Scientist: The target is the DUF721 domain-containing protein from Burkholderiales.

Target sequence: MSEGLARLGWLLQESNRRLALVSPCLPGALKRFVQAGTLDEDGWTLLASNAAVAAKLRQLHPRLEQMLVEAGLQPSRVRIKVLSPRA

Starting nanobody, numbered sequentially: QVQLQESGGGLVQAGGSLRLSCAASGRTSDILAMGWFRQAPGKEREFVAAVLWHVDGTYYADSVKGRFTISRDNAKNTVFLQMNSLKPEDTAVYYCAGIRQVTGPNVLDSFDYWGKGTQVTVSS

Modelled complex:
Amino acid sequence: MSEGLARLGWLLQESNRRLALVSPCLPGALKRFVQAGTLDEDGWTLLASNAAVAAKLRQLHPRLEQMLVEAGLQPSRVRIKVLSPRA
Amino acid sequence: QVQLQESGGGLVQAGGSLRLSCAASGRTSDILAMGWFRQAPGKEREFVAAVLWHVDGTYYADSVKGRFTISRDNAKNTVFLQMNSLKPEDTAVYYCAGIRQVTGPNVLDSFDYWGKGTQVTVSS
Repeated sequence: MSEGLARLGWLLQESNRRLALVSPCLPGALKRFVQAGTLDEDGWTLLASNAAVAAKLRQLHPRLEQMLVEAGLQPSRVRIKVLSPRA
Repeated sequence: QVQLQESGGGLVQAGGSLRLSCAASGRTSDILAMGWFRQAPGKEREFVAAVLWHVDGTYYADSVKGRFTISRDNAKNTVFLQMNSLKPEDTAVYYCAGIRQVTGPNVLDSFDYWGKGTQVTVSS
């Protein structure tokens, strides 16, 4: 397996694992509007479908980071971004 | 649910350039990544490049780094592969593929959607 493909796989799996770990603190109505994004050495990106969802996630931000810390995951920082508009 | 259509393949002299396009249609809003694979006759399919769909991130096979550039236009649901400094060993059918969800430990299993392929032939 090429190094580039292996890095993509690791990133997607670890990003998805983080989404699964924080999912219990998300309101049920919110979960379908949230998607795992990038993972780099500075943190993890959580993608919101729109600005209203992003605002709600920002209210939960300290809890989201705490759940990652409690799971022993590094990095534990969470960035919240709004998904690009659909074409 | 997602259809992928490649274009831009053809015959080119060594050292030349081609630009491949892959248009995605159908339910595309939750695509996580798009990429390119290639398969030469008698060889296993190999990874070429991938791009994350909603955030920055590009990944390349070592054999194409510095020569190929992957990019995307989310407004057009299109991913591109700019292939420069082409070599005869780049001759292959190039496939566009996409990930909507991670499936299992092997990332290749997560590429669930594939195009039909476009032929690239690089003559010496």

All structures and outcomes here come from predictions, not measurements.

The first round makes S29F in CDR1, Y59F in CDR2 and S110N in CDR3. What happens?

Colleague: The modelled interface improves, and this becomes the parent sequence. Without its hydroxyl, the ring at 59 still lies against the target's helical G4, R7 and L8. F29 only grazes target R86, where serine packed, and position 110 has no stable contact either way. Binder V107 gains target L8, but no single edit clearly explains the improvement.

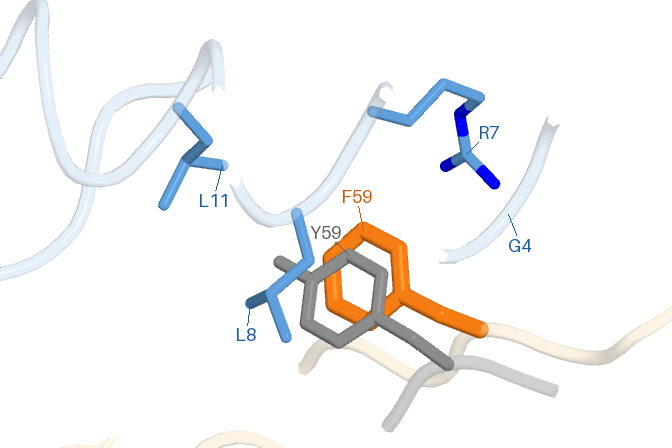
Y59F, with the old side chain gray, the new one orange, and target G4, R7, L8 and L11 blue. Only one of the repeated predictions is pictured each time, with dashes for its possible hydrogen bonds; the discussion ignores those that don't recur across predictions.

Scientist: What about T28V in CDR1, with P105L, V107M and F111Y in CDR3?

Colleague: Predicted affinity falls. M107 loses valine's contact with target M1, and binder L108 comes off target L5. F111 sat against target L8, which tyrosine only brushes, so a hydroxyl may be unwelcome among these leucines.

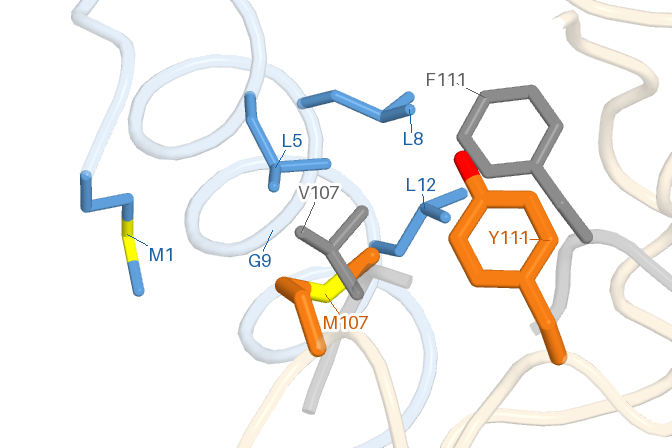
V107M and F111Y beside target M1, L5, L8, G9 and L12.

Scientist: And V55M in CDR2, with I99E and F111E in CDR3?

Colleague: The modelled interface deteriorates sharply, leaving no reliable pose. In the parent sequence, these positions touch target T38, L12 and L8, respectively. Burying carboxylates against the two leucines is probably costly, though methionine may contribute too.

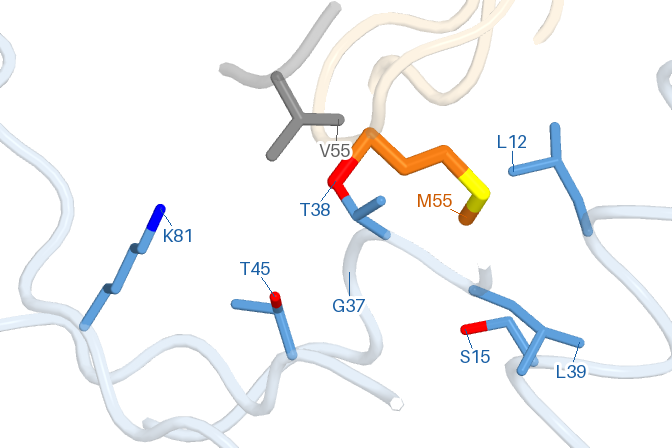
V55M near target G37, T38, T45 and K81.

Scientist: How does L32R in CDR1 fare with V102T and G104Y in CDR3?

Colleague: Predicted affinity holds about level, so the parent sequence stays. R32 and T102 both hydrogen-bond to target N16, while Y104 loses glycine's light touch on target Q13. The new bonds may only repay the cost of taking polar groups out of water.

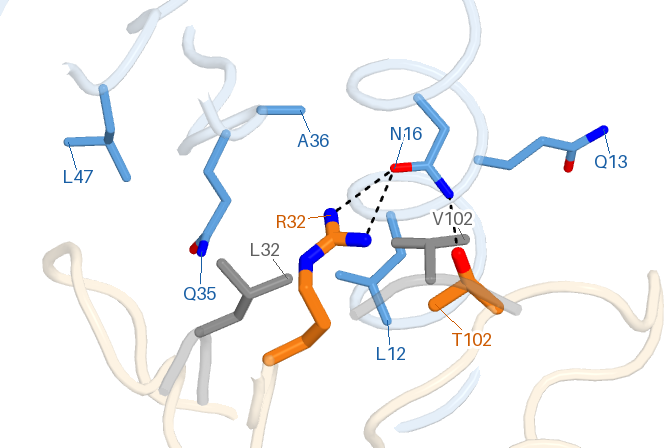
L32R and V102T with target L12, N16 and Q35.

Scientist: This round combines V55T and F59W with the CDR3 edits L108F and F111T. What follows?

Colleague: A steep fall in predicted affinity. The binder can no longer be placed with confidence. Its F59 and F111 had covered target L8, and its L108 target L5. Larger rings may crowd that helix, while threonine offers it less hydrophobic surface.

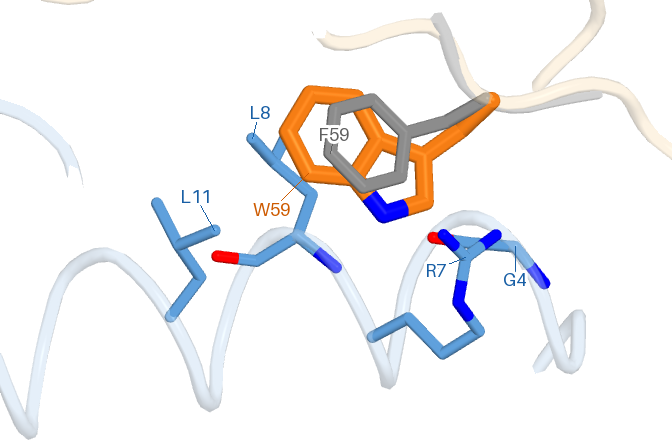
F59W laid onto the parent sequence's pose, beside target G4, R7, L8 and L11.

Scientist: What do T28V, L52Y, F59Y and F111I do?

Colleague: They make the modelled interface deteriorate badly, with no dependable pose. L52 in CDR2 had rested on target L11, where tyrosine may be too bulky, and isoleucine may not replace the F111 ring against target L8. The effects cannot be separated.

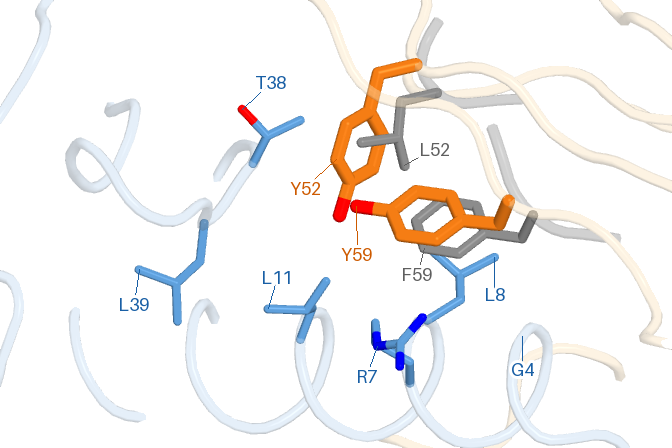
F59Y and L52Y with target G4, R7, L8, L11 and T38.

Scientist: And F29S, H54Y, F59Y and G104T?

Colleague: Predicted affinity falls a long way. In CDR2, Y54 reaches target L47 but gives up histidine's backbone hydrogen bond to target K81. Y59 keeps the same partners, yet binder F47 and F111 lose target G4 and L8, suggesting a looser fit along the helix.

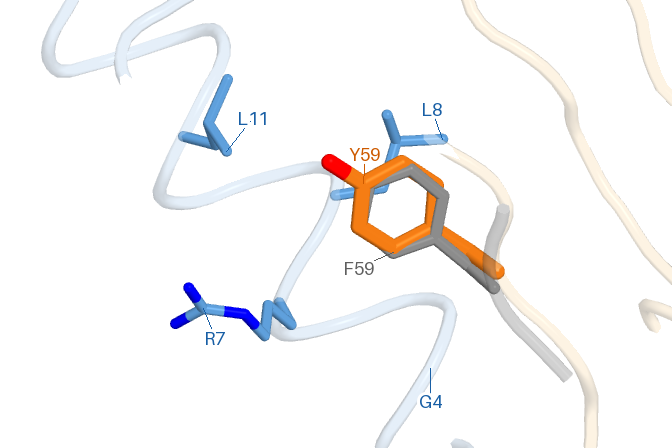
F59Y beside target G4, R7, L8 and L11.

Scientist: Suppose CDR1 takes D30L and L32Y, and CDR2 takes A50V and L52R?

Colleague: The modelled interface deteriorates severely, and no trustworthy pose emerges. Positions 30, 32 and 50 had only glancing contacts, whereas L52 lay against target L11. Putting arginine's charge at that hydrophobic contact is one plausible cause.

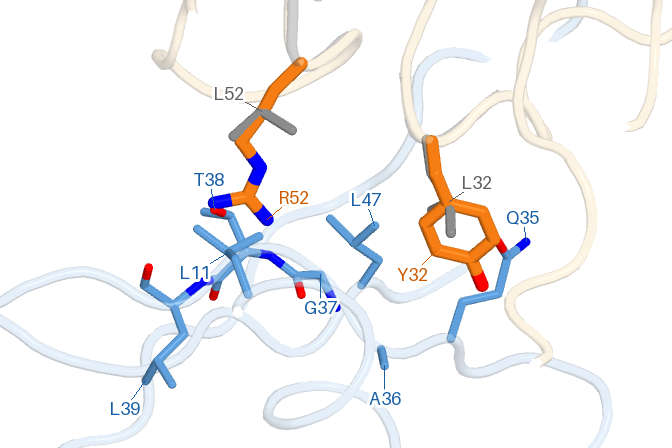
L32Y and L52R laid onto the parent sequence's pose, near target L11, Q35, A36 and T38.

Scientist: What does V55E do alone?

Colleague: Predicted affinity rises, and E55 joins the parent sequence. Valine simply rested on target T38. Glutamate extends across the target's strand residues G37, T38, T45 and L47, hydrogen-bonding to both the backbone and side chain of T38. Its length and acceptor oxygens seem well suited to this partly polar surface. Elsewhere, binder F29 gains a backbone hydrogen bond to target Q35, and binder L32 meets target L12.

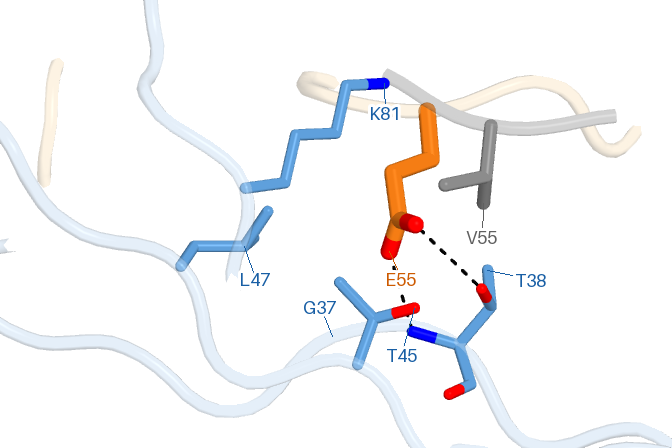
V55E with target G37, T38, T45, L47 and K81.

Scientist: How about F29N, D30A, E55K and G104R?

Colleague: Predicted affinity falls sharply. K55 loses the hydrogen bonds to target T38 and brings a positive charge near target R79, probably repelling it. N29 also surrenders the phenyl ring's packing against target F33, Q35, S49 and L83, so both sites are suspects.

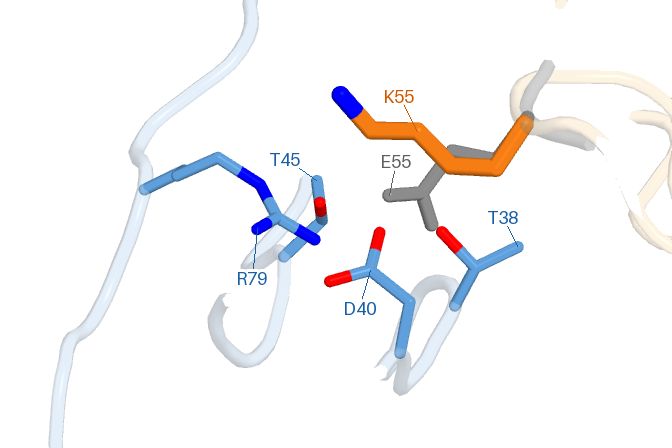
E55K, with the old binder laid onto the new pose, near target T38, D40, T45 and R79.

Scientist: What comes of F29S, L32F, H54Y and F59Y?

Colleague: A large deterioration in the modelled interface. Serine only skims target Q35 and L83, where F29 was well seated. F32 finds target L11, but binder V102 loses target L12, and binder G104 loses its backbone hydrogen bond to target Q13. The added packing apparently cannot compensate.

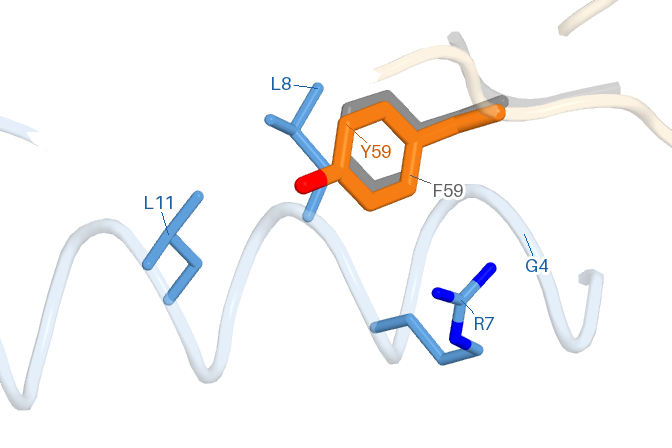
F59Y with target G4, R7, L8 and L11.

Scientist: And F29S, L32F and F59Y again, this time with H54F?

Colleague: Predicted affinity falls far below that of the parent sequence. F54 keeps target L83 and adds target P85, but the packing at 29 and the G104 hydrogen bond disappear again. The combination fares poorly with either ring at 54, so that hydroxyl is unlikely to be the main problem.

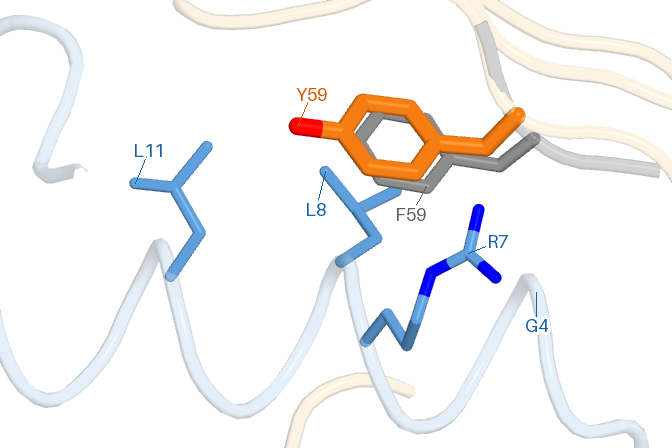
Target G4, R7, L8 and L11 around the F59Y edit.

Scientist: This round has A33V and M34V in CDR1, F59Y, and R100T in CDR3. What is the result?

Colleague: The modelled interface improves, and all four edits enter the parent sequence. Alanine at 33 hardly reached target L8, while valine nestles against target L8 and L12, although binder L32 and I99 lose the latter. Positions 34 and 100 have no lasting contacts, and Y59 keeps the same partners. Filling space beside the leucines is a plausible explanation, though A33V is not isolated. Tyrosine at 59 is evidently tolerated here.

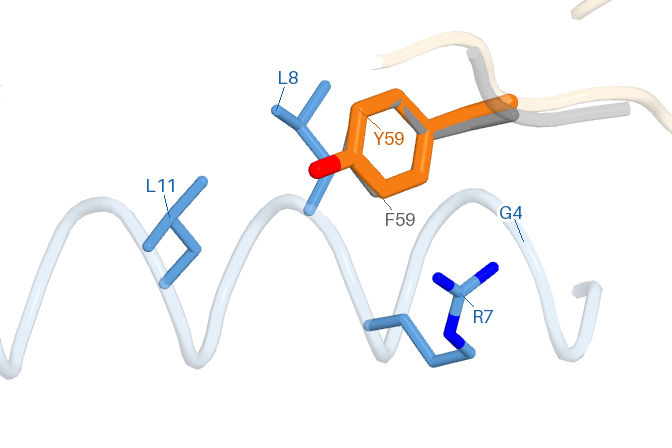
F59Y next to target G4, R7, L8 and L11.

Scientist: What about F29S, L32F, W53R in CDR2, and P105T?

Colleague: Predicted affinity falls heavily. S29 retains the backbone hydrogen bond to target Q35 but loses the packing on target F33, V34, S49 and L83, suggesting that the ring itself matters. F32 reaches target L12 as binder V33 loses it. Neither residue at 53 engages the target steadily.

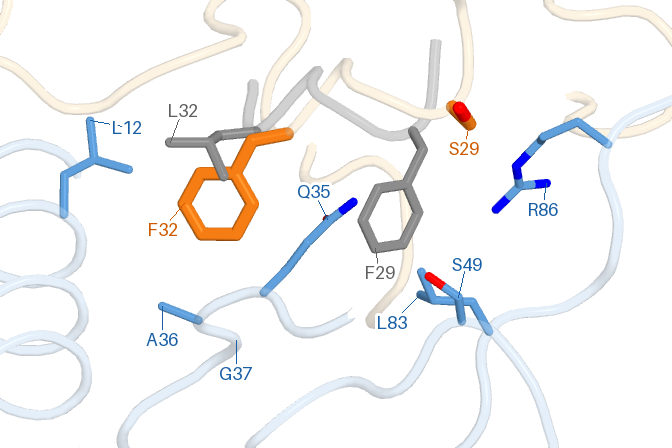
F29S and L32F with target L12, Q35, A36, G37, S49 and L83.

Scientist: And F29Y, E55H, V102H and P105H?

Colleague: The modelled interface deteriorates greatly, and the pose moves. Y29 hydrogen-bonds to the target backbone at L83 and S84 but leaves target F33, V34 and S49. H55 trades the bonds to target T38 for one to target D40. H102 adds bonds to the helix backbone, yet these gains do not seem to replace the original fit.

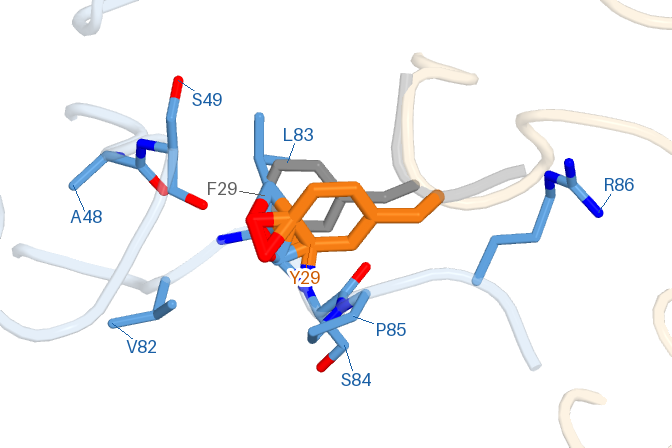
F29Y, with the old binder laid onto the new pose, near target S49, L83 and S84.

Scientist: How do I31V in CDR1, V33Y, Y59R and V107T fare?

Colleague: Predicted affinity falls steeply, with no credible pose. Binder V33, Y59 and V107 all touched target L8. Tyrosine may overfill position 33, arginine would sit near the target's positive R7, and threonine adds polarity to a hydrophobic contact. Any of these could be responsible.

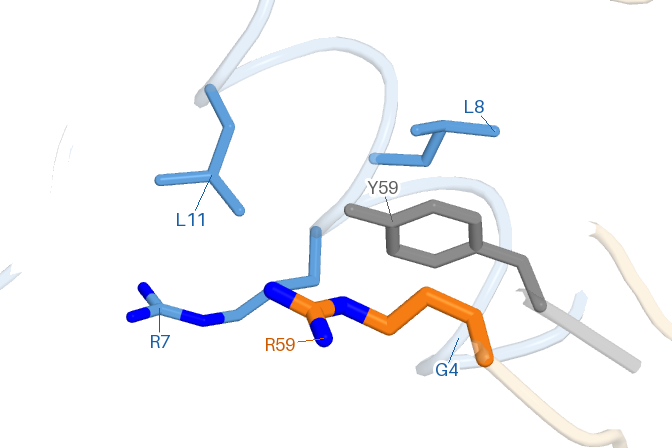
Y59R beside target G4, R7, L8 and L11.

Scientist: What happens with F29H, D30P, Y59E and P105E?

Colleague: The modelled interface deteriorates sharply. E59 forms a salt bridge with target R7 but no longer covers target L8, and H29 makes no stable contact. Proline may also constrain CDR1. Here a charge pair appears insufficient to offset lost aromatic packing.

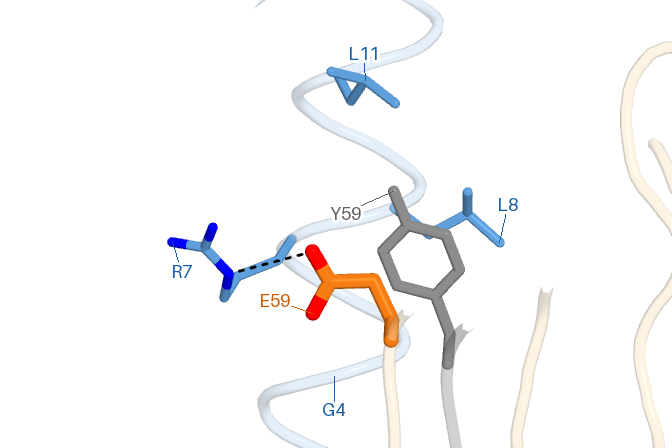
Y59E with target G4, R7, L8 and L11.

Scientist: And I31N, T58Y in CDR2, V102T and P105Q?

Colleague: Predicted affinity falls by a wide margin. T102 keeps valine's packing and adds a hydrogen bond to target N16, while positions 31 and 58 remain peripheral. Binder G104 loses its bond to target Q13, perhaps because the neighbouring proline shaped the loop. The contacts do not readily explain so large a fall.

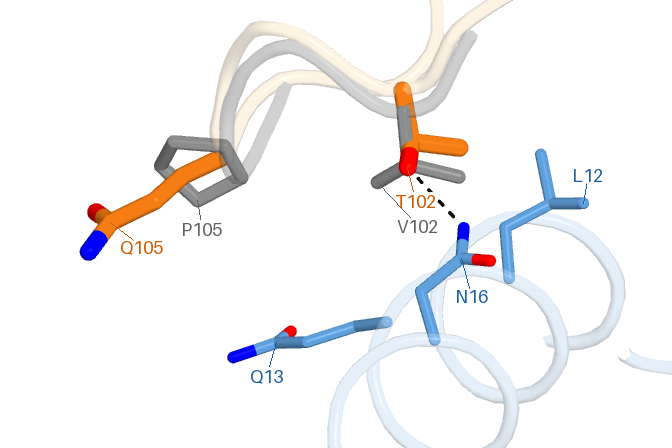
V102T and P105Q near target L12, Q13 and N16.

Scientist: Which design is best overall?

Colleague: The parent sequence from round thirteen, whose predicted interface is confident and far better than the starting one. It carries S29F, A33V, M34V, V55E, R100T and S110N, with position 59 back to tyrosine.

Final sequence: QVQLQESGGGLVQAGGSLRLSCAASGRTFDILVVGWFRQAPGKEREFVAAVLWHEDGTYYADSVKGRFTISRDNAKNTVFLQMNSLKPEDTAVYYCAGITQVTGPNVLDNFDYWGKGTQVTVSS

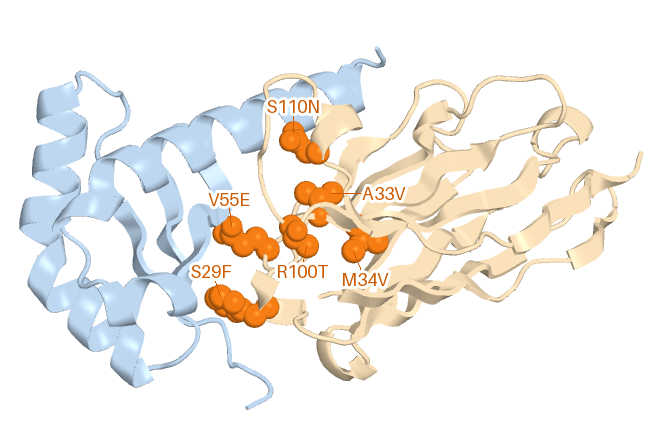
The final complex, with the target pale blue, the binder pale orange, and side chains that differ from the start as orange spheres.

Scientist: So what does this target want from a binder?

Colleague: The predictions favor hydrophobic cover for the target helix bearing L5, L8, L11 and L12. The binder supplies it with aliphatic V33, L52, V102, V107 and L108, framework F47, and either phenylalanine or tyrosine at 59. Its G104 adds a backbone hydrogen bond to target Q13.

Around the target's strands, they favor phenylalanine at binder position 29, against target F33, V34, S49 and L83, and glutamate at 55, hydrogen-bonded to target T38. Only V55E shows its benefit in isolation.

The cautions are inferred from combined edits. Avoid charges against the helix leucines, positive side chains near target R7 or R79, bulky residues at binder positions 33 and 52, and replacing binder F29, P105 or F111. In these models, extra hydrogen bonds or a salt bridge do not rescue a design that gives up its main packing.